A nanobody against a fungal thioredoxin-like protein

The target is a thioredoxin-like protein, or possibly one domain of it, from the fungal family Neocallimastigaceae. The site combines two helical segments with a loop and short helix toward the C-terminus.

Target sequence: MADNTDNQEVLVTLYYSSVSGSYNIKQDQKELENIFYQFKIPYKSVDISLDENSNVKKTLHRENGRLVIPQVFVRDEYKASAEDIRVAIEEANLYGFLGVPEYTIIKSMSSAPGTNLSDLAQ

Starting nanobody: QVQLQESGGGLVQAGGSLRLSCTASGRTSSILNMGWFRQAPGKDREFVAAIIWIDGRTDNAGSVKGRFTISRDNAKNTVYLQMNSLKPEDTAVYYCAALILNKVKGYTLKNYWGQGTQVTVSS

The predicted pose of the binder on its target:
């Protein structure tokens, strides 16, 4: 199985809060969503402010007693804060840091239905 | 903003060798990977070889494996394609491609293409 189906496996979970009053938290959440979109990293989002997620919220990573918001899990283990992600990008190692498949120029050609090189020339 | 400049194409006899170069220039944050594609007259563009920038892992199309070698010079933002044992069927325009991260107002990951360089292998 070495085709586009590998890009559909969801290894990353973004835990976020839809009700945060903090400008910085809101900006971090938007930034992480854009990063995952741009790097073509499949992810699911979990809103920790919802009552249905109250048990999951108890298991999340804390620093100095404070819940880290937003935070990123890979394969169901805490992996990163927003700042950790920024550092990984500055080191040109986001895929390696997260332990997820690399997005490549080969995959960019084959990841969309009907994509061919003539589309890229435009 | 970002430009890819190929060089090294030309006319060569079958069995000969050529070395292509491609340099990425302009305002770039980081190259994620670079590679080569080729297009023969009347055919679709096809993958030739690629290199993952951070660790140097490579991938080659089956039709060129053992004959072509991709490499890079990190300091010069340059990728090379060493083409040995050339055959008439290698005749094509060779295009450099790169997947590059830009950090102007957030992150944007984009494909870039060179203008192409002609390789002609005569029998």

All structures here are models, so every effect on binding is a prediction, not a measurement. Numbering runs sequentially along each chain, without an antibody scheme. Replacements are always in the binder, and each variant is compared with the reference, the best design up to that point.

1. Tyr107 to Lys changes a CDR3 residue whose ring rests on target Ile35 and Ile89 and whose backbone hydrogen-bonds to target Asn34. The variant is expected to be a much weaker binder. No reliable pose emerges, probably because a flexible, charged chain covers two isoleucines poorly.

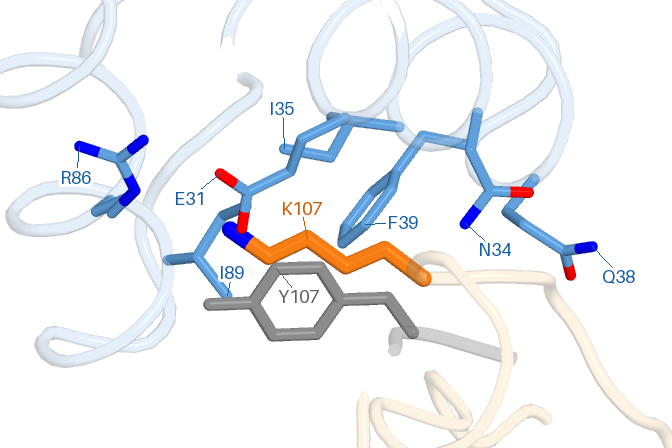
Tyr107 to Lys, overlaid on the reference pose near target Asn34, Ile35 and Ile89, with the old side chain gray, the new one orange and target residues blue. Each close-up shows one of several predicted models, with close polar atoms joined by dashes; a bond that most other predictions lack is treated as absent in the text.

2. Tyr107 to Gly removes the same side chain from target Ile35 and Ile89 altogether. A much weaker binder is expected, again without a settled pose. Glycine could still make the backbone hydrogen bond, so the ring itself seems to matter, for packing or for holding the loop's shape.

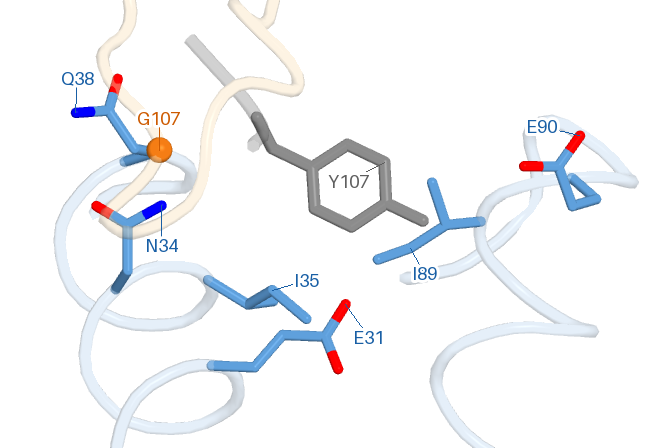
Tyr107 to Gly, overlaid on the reference pose near target Asn34, Ile35 and Ile89.

3. Ile54 to Leu and Arg57 to Ser in CDR2 come with Leu109 to Asn in CDR3. Ile54 touches target Asn93, Arg57 grazes target Glu102, and Leu109 meets target Gln38 through both packing and a backbone hydrogen bond. The combination is expected to bind much more weakly. Its placement is uncertain, and although losing nonpolar surface at 109 is a plausible cause, the three effects cannot be separated.

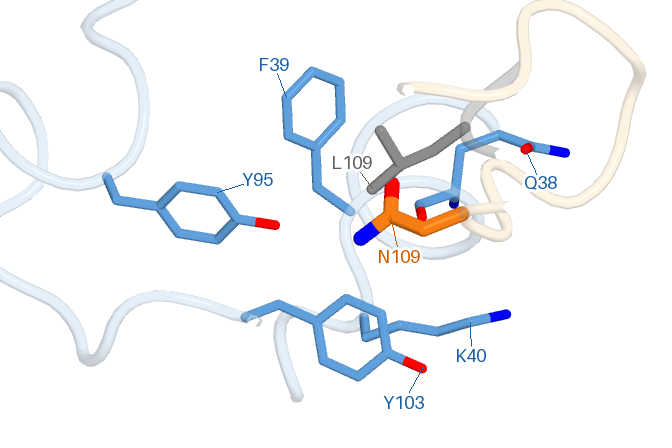
Leu109 to Asn, overlaid on the reference pose near target Gln38 and Phe39.

4. Ile54 to Tyr puts a ring where the isoleucine touches target Asn93. Predicted binding is about the same, and the starting design remains the reference. The tyrosine spreads over target Glu91, Ala92 and Asn93, but this largely polar patch apparently offers little in return.

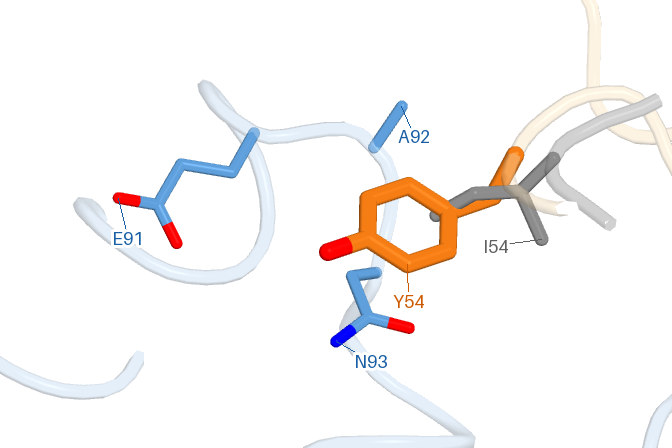
Ile54 to Tyr beside target Glu91, Ala92 and Asn93.

5. Ser30 to Asp alters a CDR1 residue that only brushes target Ala92. This is expected to be a much weaker binder, and it finds no dependable pose. So slight a contact does not explain the loss, though repulsion from nearby target Glu90 and Glu91 is possible.

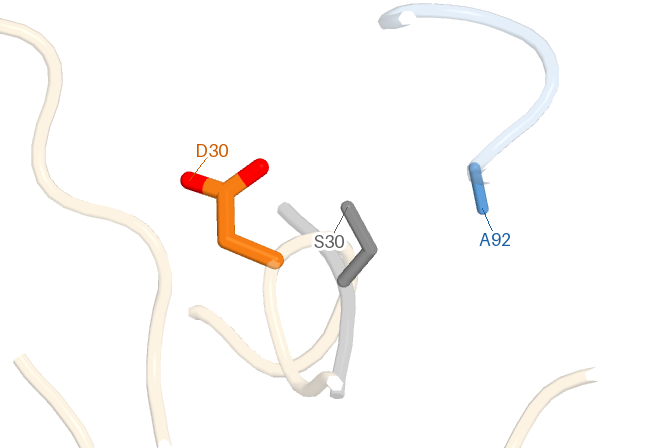
Ser30 to Asp, overlaid on the reference pose near target Ala92.

6. Gly106 to Gln adds a side chain at a CDR3 position with no lasting target contact. The variant is expected to be a stronger binder and becomes the reference. The glutamine lies against target Asn34, while binder Lys103 loses its salt bridge to target Glu90. The added contact, or a less flexible backbone beside binder Tyr107, may outweigh that loss.

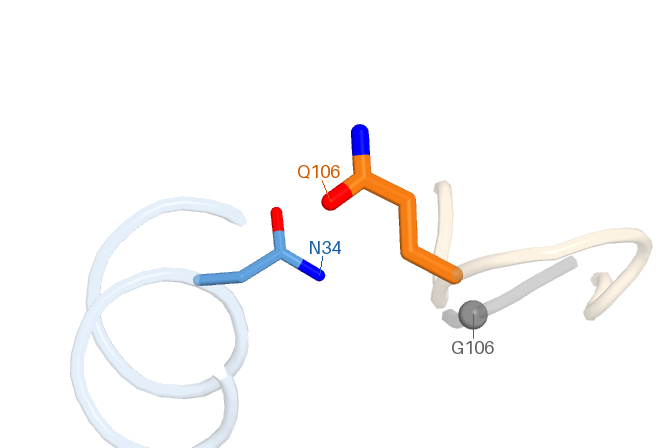
Gly106 to Gln beside target Asn34.

7. Asn33 to Val replaces a CDR1 amide that hydrogen-bonds to the backbone of target Tyr103 and Ile105 and touches target Thr104. The prediction is a much weaker binder. Valine settles against target Ile105 and Met109 as the nanobody shifts, and binder Phe37 and Ala50 leave target Ile105. The new nonpolar contacts apparently cannot make up for hydrogen bonds that help fix the pose.

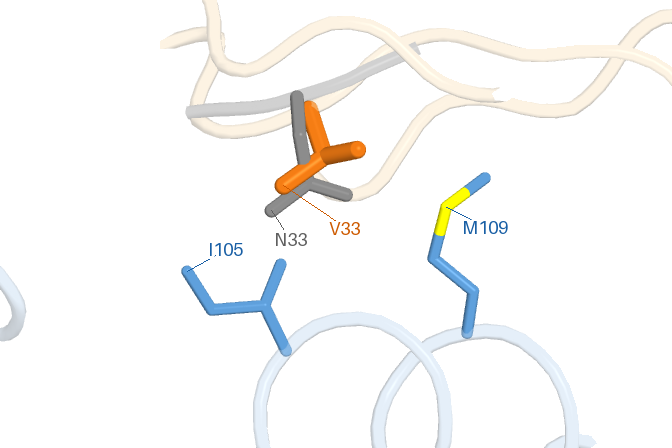
Asn33 to Val near target Ile105 and Met109, with the earlier binder overlaid on the new pose.

8. Tyr107 to Lys is now made alongside Gln106, with the tyrosine still on target Ile35 and Ile89. Once more the variant is expected to be a much weaker binder, with no convincing pose. The neighboring glutamine does not seem to make the ring dispensable.

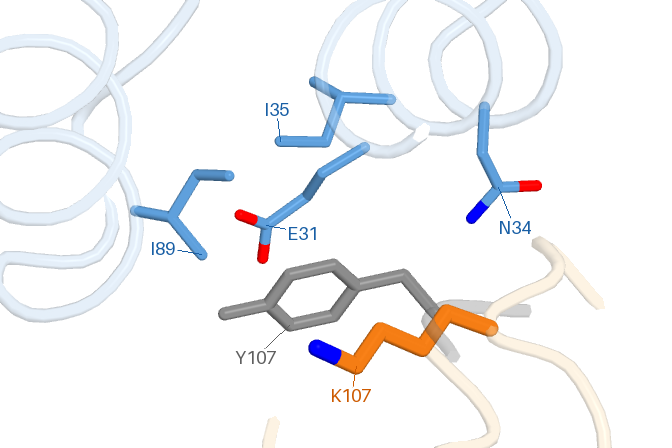
Tyr107 to Lys, overlaid on the reference pose near target Glu31, Asn34, Ile35 and Ile89.

9. Asn33 to Glu, Ile52 to Asp and Ile54 to Thr come together. Asn33 bonds to the target backbone, while in CDR2 Ile52 touches target Glu102 and Ile54 now touches target Ala92. Binding is expected to be much weaker, and the complex cannot be placed reliably. Glutamate lacks the amide's hydrogen-bond donor, and aspartate would face an acidic residue, so either could contribute.

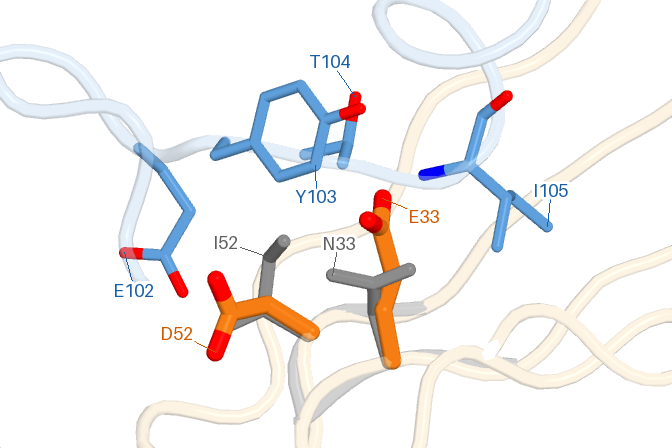
Asn33 to Glu and Ile52 to Asp, overlaid on the reference pose along target Glu102 to Ile105.

10. Leu99 to Ala trims a CDR3 side chain that lies on target Tyr103 and Thr104. A weaker binder is expected. The alanine contacts target Ile105 in a shifted pose, and binder Asn33 trades its bond to the target's Tyr103 backbone for one to Ile106. Leucine's bulk probably fills space that a methyl group cannot.

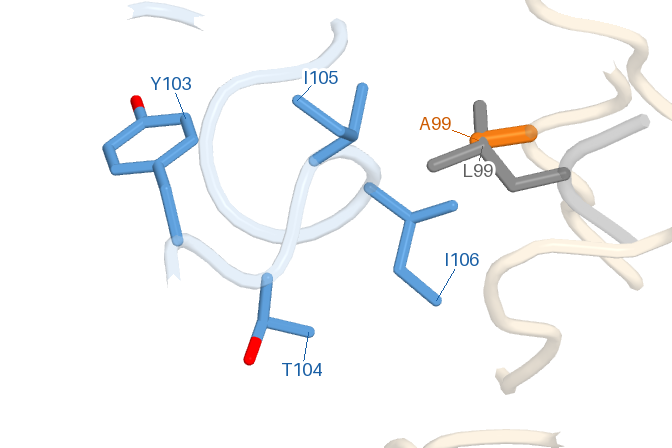
Leu99 to Ala along target Tyr103 to Ile106.

11. Leu109 to Phe enlarges the residue that packs against and hydrogen-bonds to target Gln38. This variant is expected to be a much weaker binder. With no trustworthy pose the cause is open, but a rigid ring may not fit beside target Gln38 and Phe39.

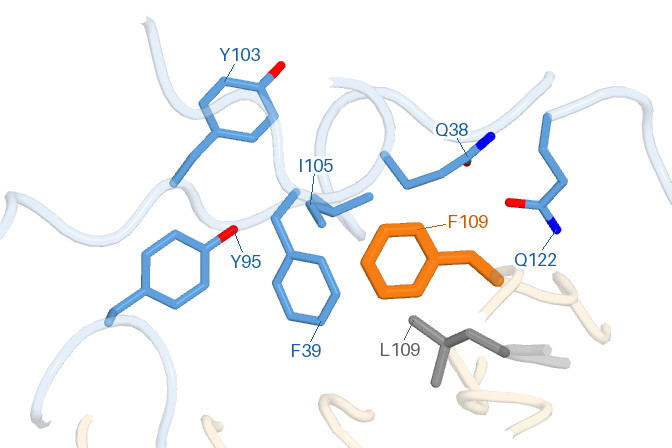
Leu109 to Phe, overlaid on the reference pose near target Gln38 and Phe39.

12. Leu32 to Met, Asn33 to Gln and Ile54 to Ser change, respectively, a contact with target Phe39, the bonds to the target backbone and a contact with target Ala92. Together they are expected to make a stronger binder, which becomes the reference. Met32 stays on target Phe39, Ser54 just reaches target Glu102, and Gln33 bonds to the backbone of target Tyr103, Ile105 and now Ile106. The pose shifts, bringing framework Phe37 onto target Ile106 and Lys107. The longer amide is an attractive explanation, but no variant isolates it.

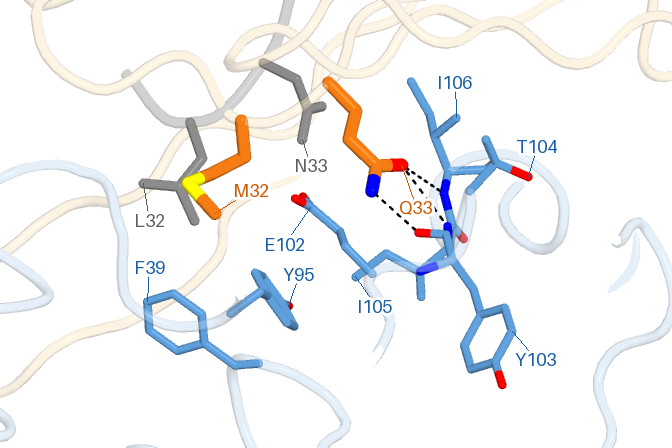
Asn33 to Gln and Leu32 to Met near target Phe39 and Tyr103 to Ile106.

13. Ala50 to Leu and Ile52 to Leu in CDR2 accompany Leu99 to Ala. In this reference Ala50 touches target Thr104, Ile52 touches target Glu102 and Thr104, and Leu99 lies on target Ile105, Ile106 and Met109. The result is expected to be a weaker binder. Leu50 also reaches target Ile106 and Lys107, but Leu52 keeps only Glu102 and Ala99 only Ile105. Binder Arg57 and Asp59 lose hydrogen bonds to target Glu102 and Thr104. Trimming Leu99 is unfavorable alone and may account for part of the drop.

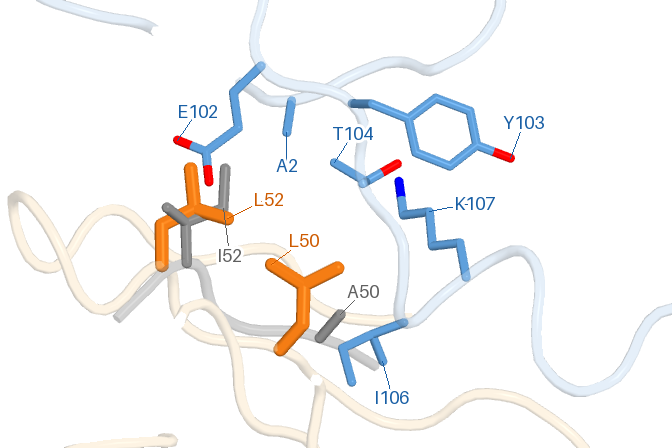
Ala50 to Leu and Ile52 to Leu near target Glu102, Thr104, Ile106 and Lys107.

14. Ile52 to Ser puts a small hydroxyl group in place of the side chain on target Glu102 and Thr104. Binding is expected to be essentially unchanged, so the reference stands. Serine hydrogen-bonds to target Glu102, a gain perhaps offset by lost packing and by binder Asp55 coming close to that same acidic residue.

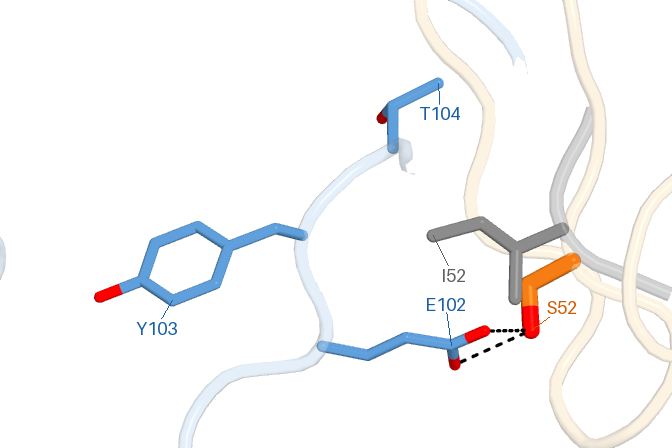
Ile52 to Ser beside target Glu102, Tyr103 and Thr104.

15. Leu109 to Met changes a residue whose only steady contact is now its backbone hydrogen bond to target Gln38. A stronger binder is expected, and it takes over as the reference. Methionine keeps the bond and packs against target Gln38 and Phe39. Its flexible, unbranched chain probably fits where phenylalanine's ring would not.

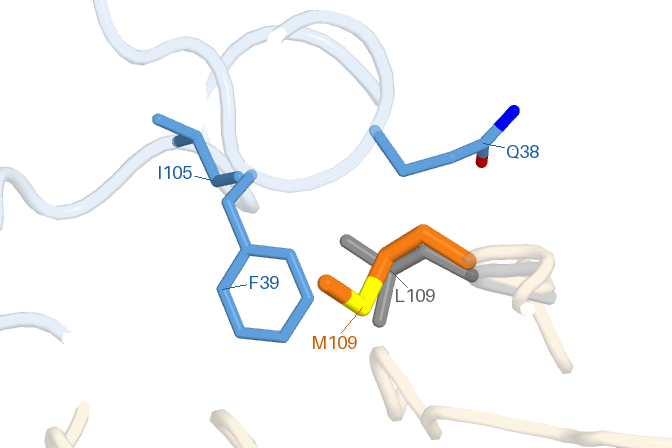
Leu109 to Met beside target Gln38 and Phe39.

16. Ile52 to Val, Tyr107 to His and Thr108 to Ser are combined. Ile52 touches target Glu102 and Thr104, Tyr107 holds target Asn34, Ile35 and Ile89, and Thr108 skims target Gln38. The variant is expected to be a much weaker binder. Val52 loses target Thr104, Ser108 behaves like the threonine, and His107 still meets both isoleucines but lacks the backbone bond. Given the other results at 52 and 107, histidine is the likeliest cause, though it is not tested alone.

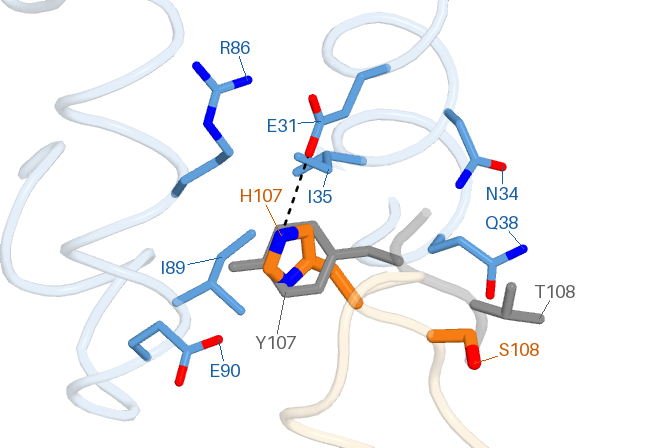
Tyr107 to His and Thr108 to Ser near target Asn34, Ile35, Gln38 and Ile89.

The best design is variant 15, which carries Leu32 to Met, Asn33 to Gln, Ile54 to Ser, Gly106 to Gln and Leu109 to Met. Its interface is modeled with confidence, and it is expected to be a much stronger binder than the starting nanobody.

Final sequence: QVQLQESGGGLVQAGGSLRLSCTASGRTSSIMQMGWFRQAPGKDREFVAAIIWSDGRTDNAGSVKGRFTISRDNAKNTVYLQMNSLKPEDTAVYYCAALILNKVKQYTMKNYWGQGTQVTVSS

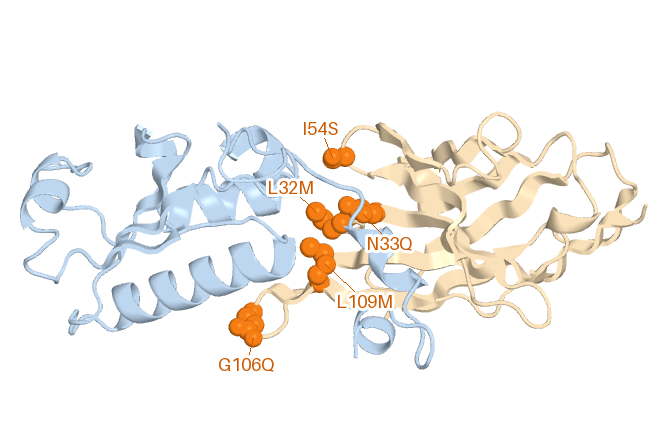
The final complex, with the target pale blue, the binder pale orange and side chains that differ from the start as orange spheres.

On the helical side of this target, the predictions favor tyrosine at binder position 107 over target Ile35 and Ile89, and flexible methionine at 109 against target Gln38 and Phe39. Position 32 also offers Phe39 a nonpolar chain, and glutamine does better than glycine at 106. Along target Tyr103 to Ile106, they favor an amide at 33 to bond with the backbone and a leucine-sized side chain at 99. The framework residues Phe37, Phe47 and Trp113, never varied, cover the short helix that follows. Positions 52 and 54 appear more tolerant. The predictions argue against removing the tyrosine at 107, placing phenylalanine at 109 or valine at 33, and shrinking 99. They also disfavor aspartate at 30 and, less certainly, added acids near target Glu102.